# Shaping a nanobody against a STAS domain

The target was a STAS domain-containing protein from Rubinisphaera: MSEYTKNFQPFYFSLEPNGKIAVVRFKHPRLSEEDNIEQLGFELMHIVDQLGYNQIILSMKGVEWVTSSILGKLIHLHRHLQRINGELALCELAPGVVDVMETSRLHTYFCILPGVEESIAQFETEK

The starting binder was a nanobody: QVQLVESGGGLVQAGGSLRLSCAASRRSRHVYVMAWFRQAPGKEREFVAKILIVLNTTTYGDSVKGRFTISRDNAEYLVYLQMDSLKPEDTAVYYCAASTSLKASDSEDDYDYWGQGTQVTVSS

Predicted complex (target, then binder):
């Protein structure tokens, strides 16, 4: 474990640095209004504002359900990254989450890829 | 605009094999389904195979199931159609197609981008 990741212990996800890319892996299958949504938002923004990453991959593996509040936090992160010329990719979406993305038309807004390796390749190719 | 270019078509003997490739000339972040269709002379265009990129699942038309395999190269945005145990009935122009829907159907109406096609001819 790098000294860098040793001091950041997020509740909602684990962080795996991959060079200049931050790979985020959510820990819980359901994120709902009963969770501290503001803490999730704060933890996500910490990656950018305090740790200095501008390339983030969100692995949604194991996440079976997302609320509109969660989607709002992801939209906020995406907009923030856009303002600093960064990039966000979502990957490993379960079928239910895919349905939500299509129904909400967020698939035209987010970069959605099958997996982490494909997302890394995407970020490296576009540089 | 996504532009699709097919290659690998040609003449092959019945029972033989052929591999088609489809390359996107421009990358698009919002292409989520790649598919192959074919059209024989005097017939309607027919669904052959698709791959749902995000869900990583494949579907085949009944007439090719078990003989054809669709696959993709994650890093290159290339899609392949491996055609084995070819029959004269497989003779057609093969078209690559792409969709911005995460779950496009077998209907050609669900596909937004089309290649110009590559001829496959299977001789007796």
């Amino acid at each position: 474990m790098s000294e860098y990741t040793k001091n950041f212990q997020p509740f909602y996800f684990s962080l795996e640095p991959n060079g200049k890319i931050a790979v985020v892996r959510f820990k819980h299958p359901r994120l709902s209004e009963e969770d501290n949504i503001e803490q999730l938002g704060f933890e996500l923004m910490h990656i950018v504002d305090q740790l200095g990453y501008n390339q983030i991959i969100l692995s949604m593996k194991g996440v079976e359900w997302v609320t509109s509040s969660i989607l709002g936090k992801l939209i906020h992160l995406h907009r923030h990254l856009q303002r600093i010329n960064g990039e966000l990719a979502l990957c490993e979406l379960a079928p239910g989450v895919v349905d939500v993305m299509e129904t909400s038309r967020l698939h035209t807004y987010f970069c959605i890829l099958p997996g982490v390796e494909e997302s890394i390749a995407q970020f490296e190719t576009e540089k | 605009q996504v532009q699709l270019v097919e290659s690998g078509g040609g003449l092959v003997q019945a029972g033989g094999s052929l591999r088609l490739s489809c390359a996107a000339s421009r990358r698009s972040r919002h292409v989520y389904v790649m598919a192959w269709f074919r059209q024989a002379p005097g017939k309607e265009r027919e669904f052959v195979a698709k791959i749902l990129i995000v869900l990583n699942t494949t579907t085949y038309g009944d007439s090719v199931k078990g003989r054809f395999t669709i696959s993709r190269d994650n890093a290159e945005y290339l899609v392949y159609l491996q055609m084995d145990s070819l029959k004269p009935e497989d003779t057609a122009v093969y078209y690559c197609a792409a969709s911005t829907s995460l779950k496009a159907s077998d209907s050609e109406d669900d596909y937004d981008y089309w290649g110009q096609g590559t001829q496959v001819t299977v001789s007796s």

The site centred on the target's helical residues Pro95, Val98, Glu102 and His107 and the loop from Phe110 to Pro114, with Gln122 nearby. All three binding loops of the nanobody, CDR1 to CDR3, reached it. Numbering is sequential along each chain and follows no antibody scheme.

All structures and binding effects described here were computed, and none was measured. Each round mutated the working design, meaning the best nanobody so far.

## Contacts across the three loops

In round 1, the predicted affinity of Val54Ile/Thr57Glu fell below that of the starting design. Binder Val54 had rested against target Ile112, while Thr57 had no steady partner. The variant could not be placed reliably on the target, so its contacts offered no explanation.

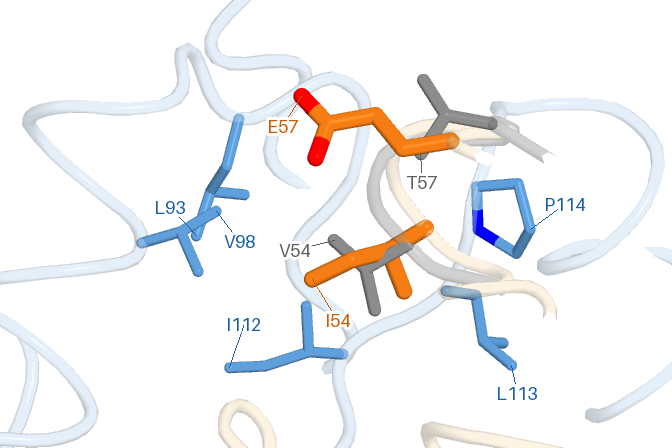
Val54Ile/Thr57Glu near target Ile112, Leu113 and Pro114, with old side chains gray, new ones orange and target residues blue. Throughout, dashed lines are the polar contacts of just the one model drawn; the description keeps to bonds found in a majority of the models.

With Arg27Trp/His30Tyr in round 2, modelled recognition of the target was far poorer. Binder Arg27 had hydrogen-bonded to target Gln122, and binder His30 to the backbone of target Thr108. No convincing complex emerged, perhaps because the bulkier aromatic rings could not reproduce that polar geometry.

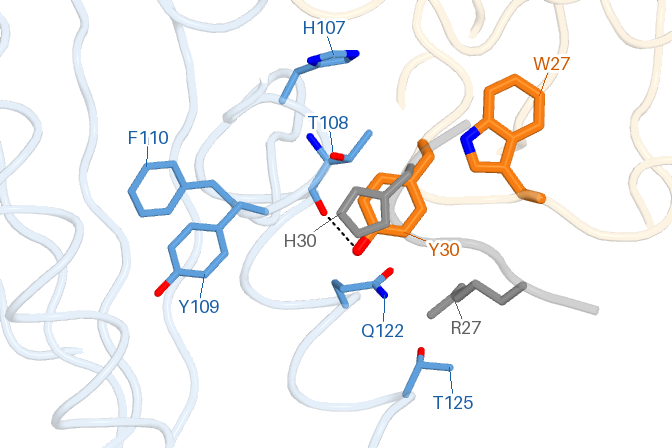
Arg27Trp/His30Tyr near target His107, Thr108 and Gln122.

Round 3, Ile53Val/Leu102Thr, was computed to be strongly negative for binding. Binder Ile53 had touched target Pro114, and binder Leu102 had nestled among target Val98, Glu102 and His107. Both replacements removed hydrophobic surface, a plausible reason why the variant found no settled position.

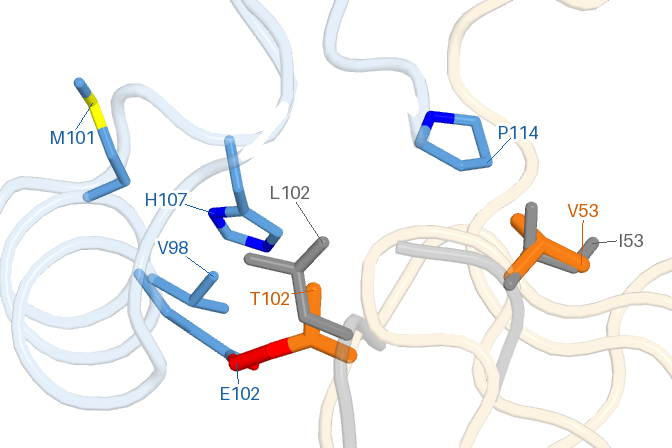
Ile53Val/Leu102Thr with target Val98, Glu102, His107 and Pro114.

In round 4, Lys103Leu/Glu108Pro raised predicted affinity and became the working design. Binder Leu103 gave up the lysine's salt bridge to target Asp99 but lay against both Val98 and Asp99, and binder Leu102 gained contact with target Met101. Binder position 108 had no steady partner before or after, although proline may have stiffened CDR3. Either mutation could have supplied the gain.

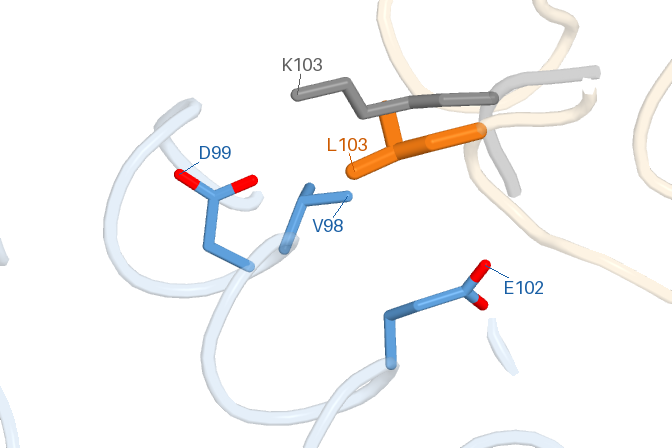
Lys103Leu beside target Val98, Asp99 and Glu102.

## The target loop from Cys111 to Pro114

In the Arg29Leu/Val54Ile/Asn56Gln variant of round 5, predicted recognition was far poorer than in the working design. Binder Arg29 had lain against target Cys111 and formed salt bridges with target Glu87 and Glu126. Leucine cannot pair with acids, but without a dependable model of the complex, the cause remained open.

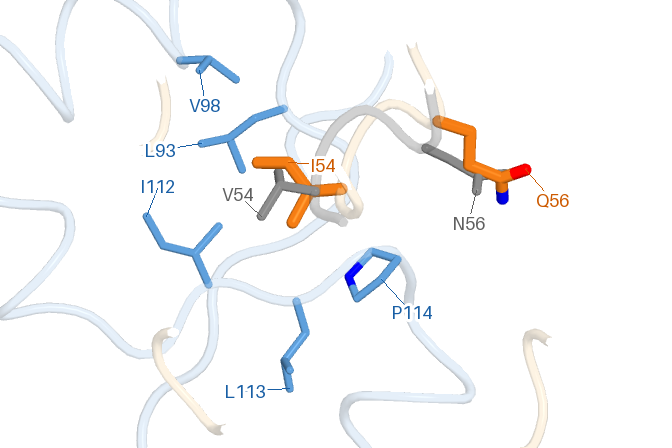
Val54Ile/Asn56Gln from round 5, near target Ile112, Leu113 and Pro114.

Round 6 applied only Val54Ile/Asn56Gln, and the computed outcome was positive for binding. Where valine had reached target Ile112, binder Ile54 also reached Leu113 and Pro114, while binder Gln56 newly grazed that proline. The extra methyl group at position 54 probably filled space along the loop. Both mutations were carried forward, and the comparison with round 5 showed that Arg29Leu was harmful in this background.

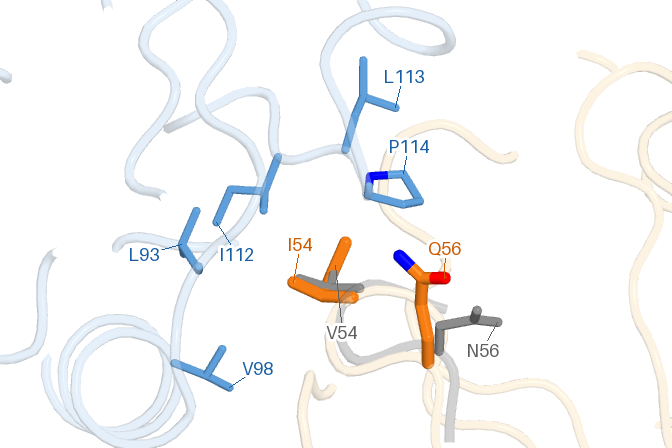
Val54Ile/Asn56Gln from round 6, near target Ile112, Leu113 and Pro114.

## The helical surface from Pro95 to His107

In round 7, the expected affinity of Tyr32Ser/Leu102Gln sank far below that of the working design. Binder Tyr32 had hydrogen-bonded to the backbone of target His107 and leaned on His107 and Ile112. Serine is much shorter, and glutamine brought a polar amide to the leucine's hydrophobic seat. Either might explain why no clear binding mode remained.

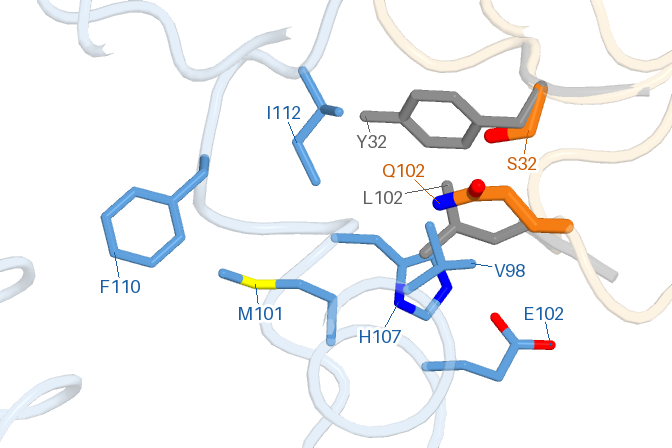
Tyr32Ser/Leu102Gln overlaid on the earlier design's pose, with target Met101, His107 and Ile112.

With Tyr32Leu/Leu55Val/Leu102Arg in round 8, modelled recognition was also much poorer. The mutations removed the tyrosine's hydroxyl, shortened the side chain covering target Pro95 and Val98, and put a charge where leucine had met target Met101. Any attraction between arginine and target Glu102 was apparently too little to give a credible complex.

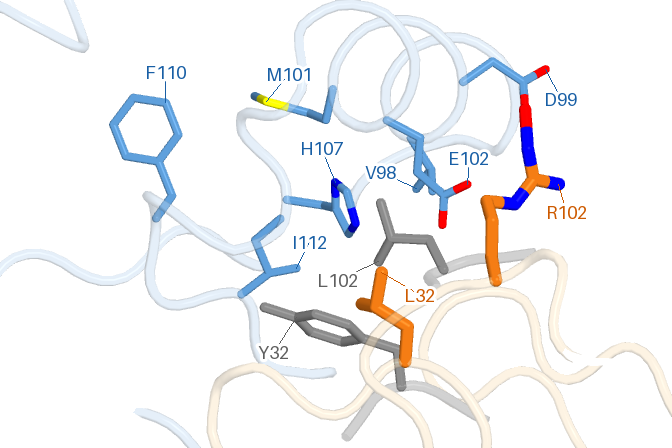
Tyr32Leu/Leu102Arg with target Met101, Glu102, His107 and Ile112.

For Arg29Trp/Leu55Gly in round 9, the computed effect on binding was strongly negative. In the working design, binder Arg29 touched target Cys111 and Gln122 and paired with Glu126. The variant had no reliable placement. Tryptophan may have been too bulky, and glycine left no side chain to cover target Pro95 and Val98.

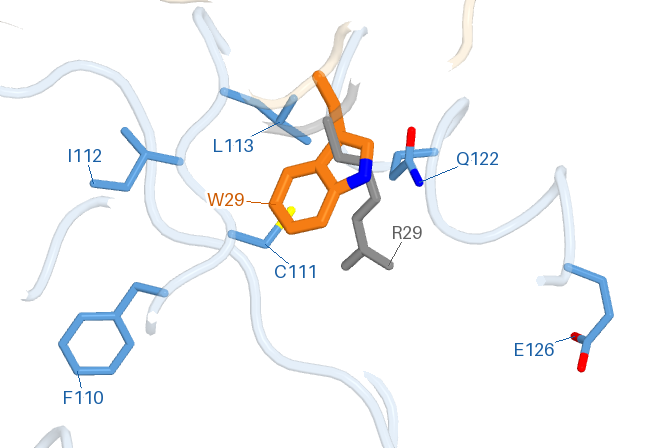
Arg29Trp beside target Cys111, Gln122 and Glu126.

In round 10, Leu102Ala/Leu103Phe sharply lowered predicted affinity. The two binder leucines had together covered target Val98, Asp99, Met101, Glu102 and His107. Alanine probably left a gap, and the rigid phenyl ring may have fitted poorly beside it, although the modelled complex was too uncertain to tell.

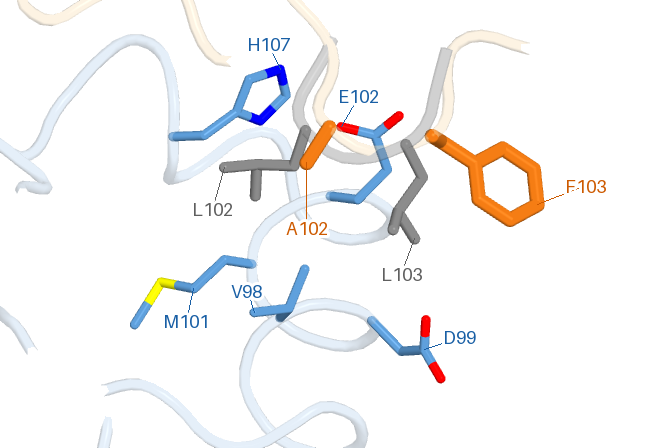
Leu102Ala/Leu103Phe overlaid on the earlier design's pose, with target Val98, Asp99 and Glu102.

## CDR2 and its neighbouring loops

With Ile54Leu/Leu55Ile in round 11, recognition was predicted to be far poorer. Binder Ile54 had fitted along target Ile112 to Pro114, and binder Leu55 against target Pro95 and Val98. The exchange preserved size and hydrophobicity yet yielded no trustworthy complex, suggesting that side-chain branching mattered at one or both positions.

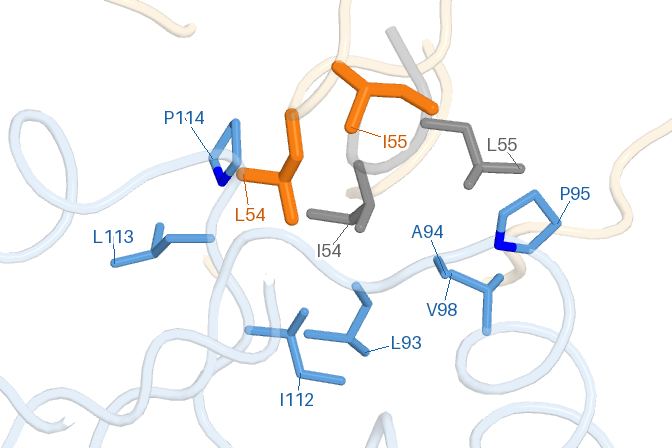
Ile54Leu/Leu55Ile overlaid on the earlier design's pose, with target Pro95, Val98, Ile112 and Pro114.

Round 12, Ile53Thr/Leu55Tyr, was computed to be very unfavourable for binding. Each original side chain had met a target proline, Pro114 and Pro95 respectively. Threonine offers less nonpolar surface and tyrosine needs more room, either of which might account for the variant's failure to settle on the site.

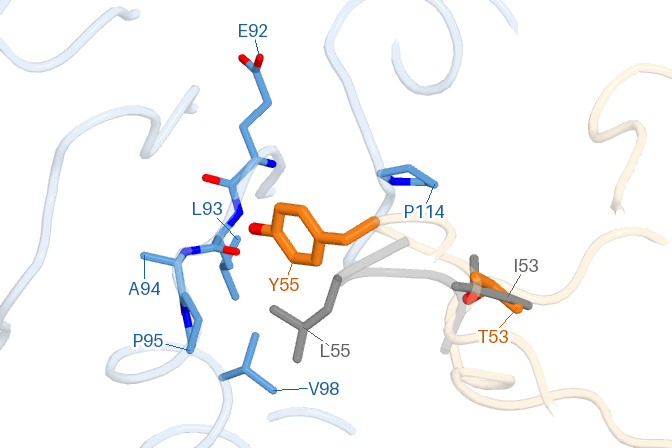
Ile53Thr/Leu55Tyr overlaid on the earlier design's pose, with target Pro95, Val98 and Pro114.

In round 13, the expected affinity of Gln56Tyr/Ser101Arg/Leu102Arg dropped far below that of the working design. Binder Gln56 had only brushed target Pro114, but binder Ser101 and the Leu102 backbone had both hydrogen-bonded to target Glu102. No new contacts could be assigned. Two long arginines may have disrupted this close fit despite complementing the glutamate's charge.

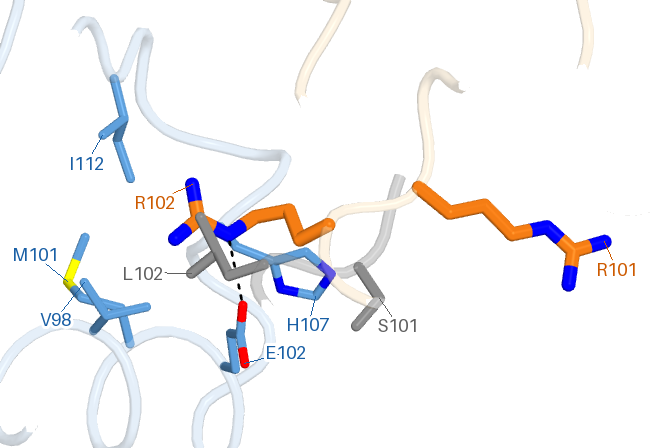
Ser101Arg/Leu102Arg with target Met101, Glu102 and His107.

With Ile53Lys/Leu103Asp in round 14, modelled recognition was much poorer. Charges replaced hydrophobic side chains that had touched target Pro114, Val98 and Asp99, and no well-defined complex resulted. Repulsion between the new aspartate and target Asp99 may have contributed.

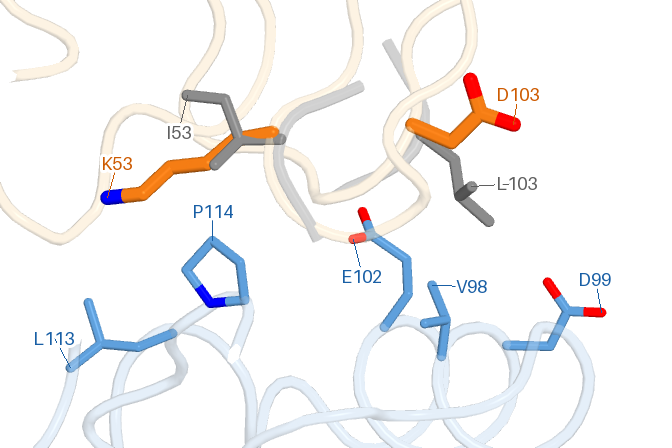
Ile53Lys/Leu103Asp with target Val98, Asp99 and Pro114.

For Arg29Ser/Thr100Tyr in round 15, the computed outcome was strongly negative for binding. Serine was probably too short to keep the arginine's contacts with target Cys111 and Gln122. Binder Thr100 had hydrogen-bonded through its backbone to target His107, and a large ring may have displaced that backbone. The variant's position was too uncertain to test either idea.

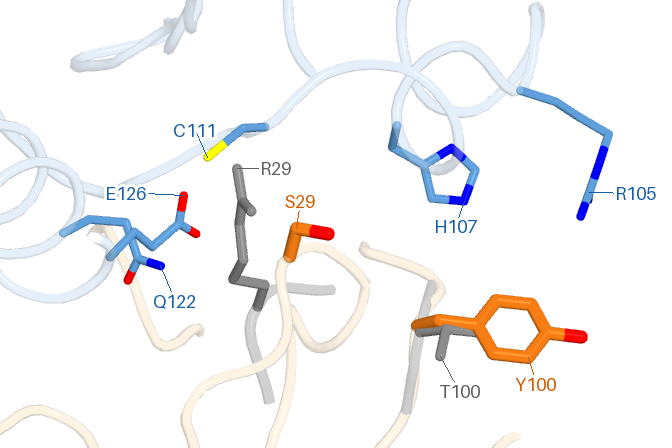
Arg29Ser/Thr100Tyr overlaid on the earlier design's pose, with target His107, Cys111 and Gln122.

In round 16, Arg29Leu/Leu52Gln/Ile53Phe lifted predicted affinity above that of the working design, and all three mutations were kept. Binder Leu29 still lay against target Cys111 and Gln122, without the salt bridge to Glu126. Binder Gln52 newly brushed target Val98, Phe53 only grazed target Pro114, and binder Leu103 lost its contacts with target Val98 and Asp99. These contacts did not explain the gain. Because Arg29Leu had been harmful in round 5, its effect seemed to depend on the accompanying CDR2 mutations.

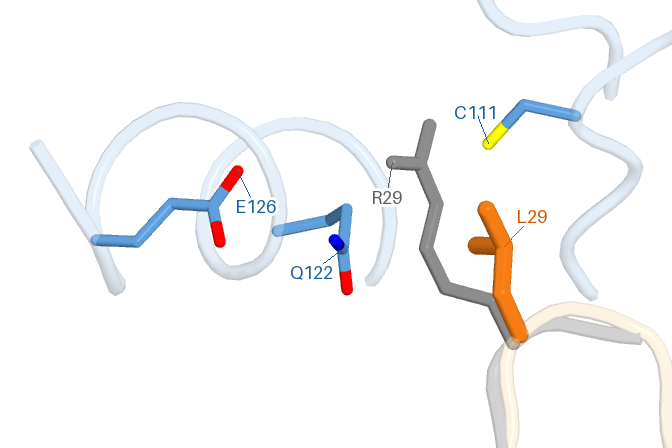
Arg29Leu beside target Cys111, Gln122 and Glu126.

## The interface as a whole

The best design carried Arg29Leu/Leu52Gln/Ile53Phe/Val54Ile/Asn56Gln/Lys103Leu/Glu108Pro. It was predicted to bind far better than the start, with a confidently modelled interface.

Its sequence was: QVQLVESGGGLVQAGGSLRLSCAASRRSLHVYVMAWFRQAPGKEREFVAKIQFILQTTTYGDSVKGRFTISRDNAEYLVYLQMDSLKPEDTAVYYCAASTSLLASDSPDDYDYWGQGTQVTVSS

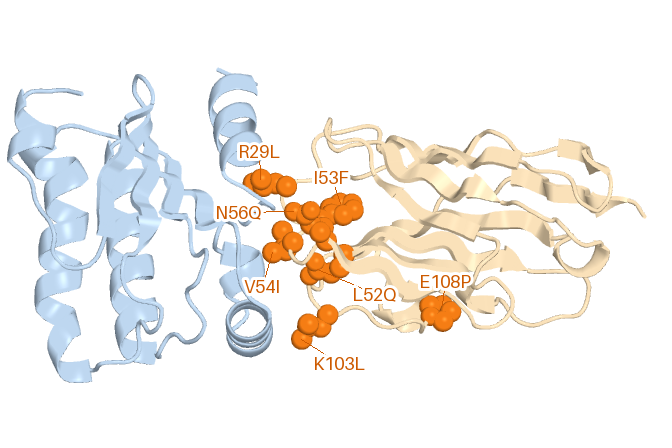
The final complex, with the target pale blue, the binder pale orange and side chains that differ from the start as orange spheres.

The predictions favoured closely fitted aliphatic side chains at the centre of the binder's interface: Ile54 along target Ile112 to Pro114, Leu55 against target Ala94, Pro95 and Val98, and Leu102 among target Val98, Met101, Glu102 and His107. Hydrogen bonds surrounded them, from binder His30, Tyr32 and the Thr100 backbone to target His107, and from binder Ser101 and the Leu102 backbone to target Glu102. Salt bridges at binder positions 29 and 103 could give way to leucine, though this was favoured only alongside particular other mutations.

The predictions disfavoured every variant that replaced binder Tyr32, Leu55 or Leu102, as well as those that put charges into hydrophobic contacts. Since mutations always came in groups, these are cautions about combinations, and they suggest preserving side-chain shape at the centre before seeking new charge pairs.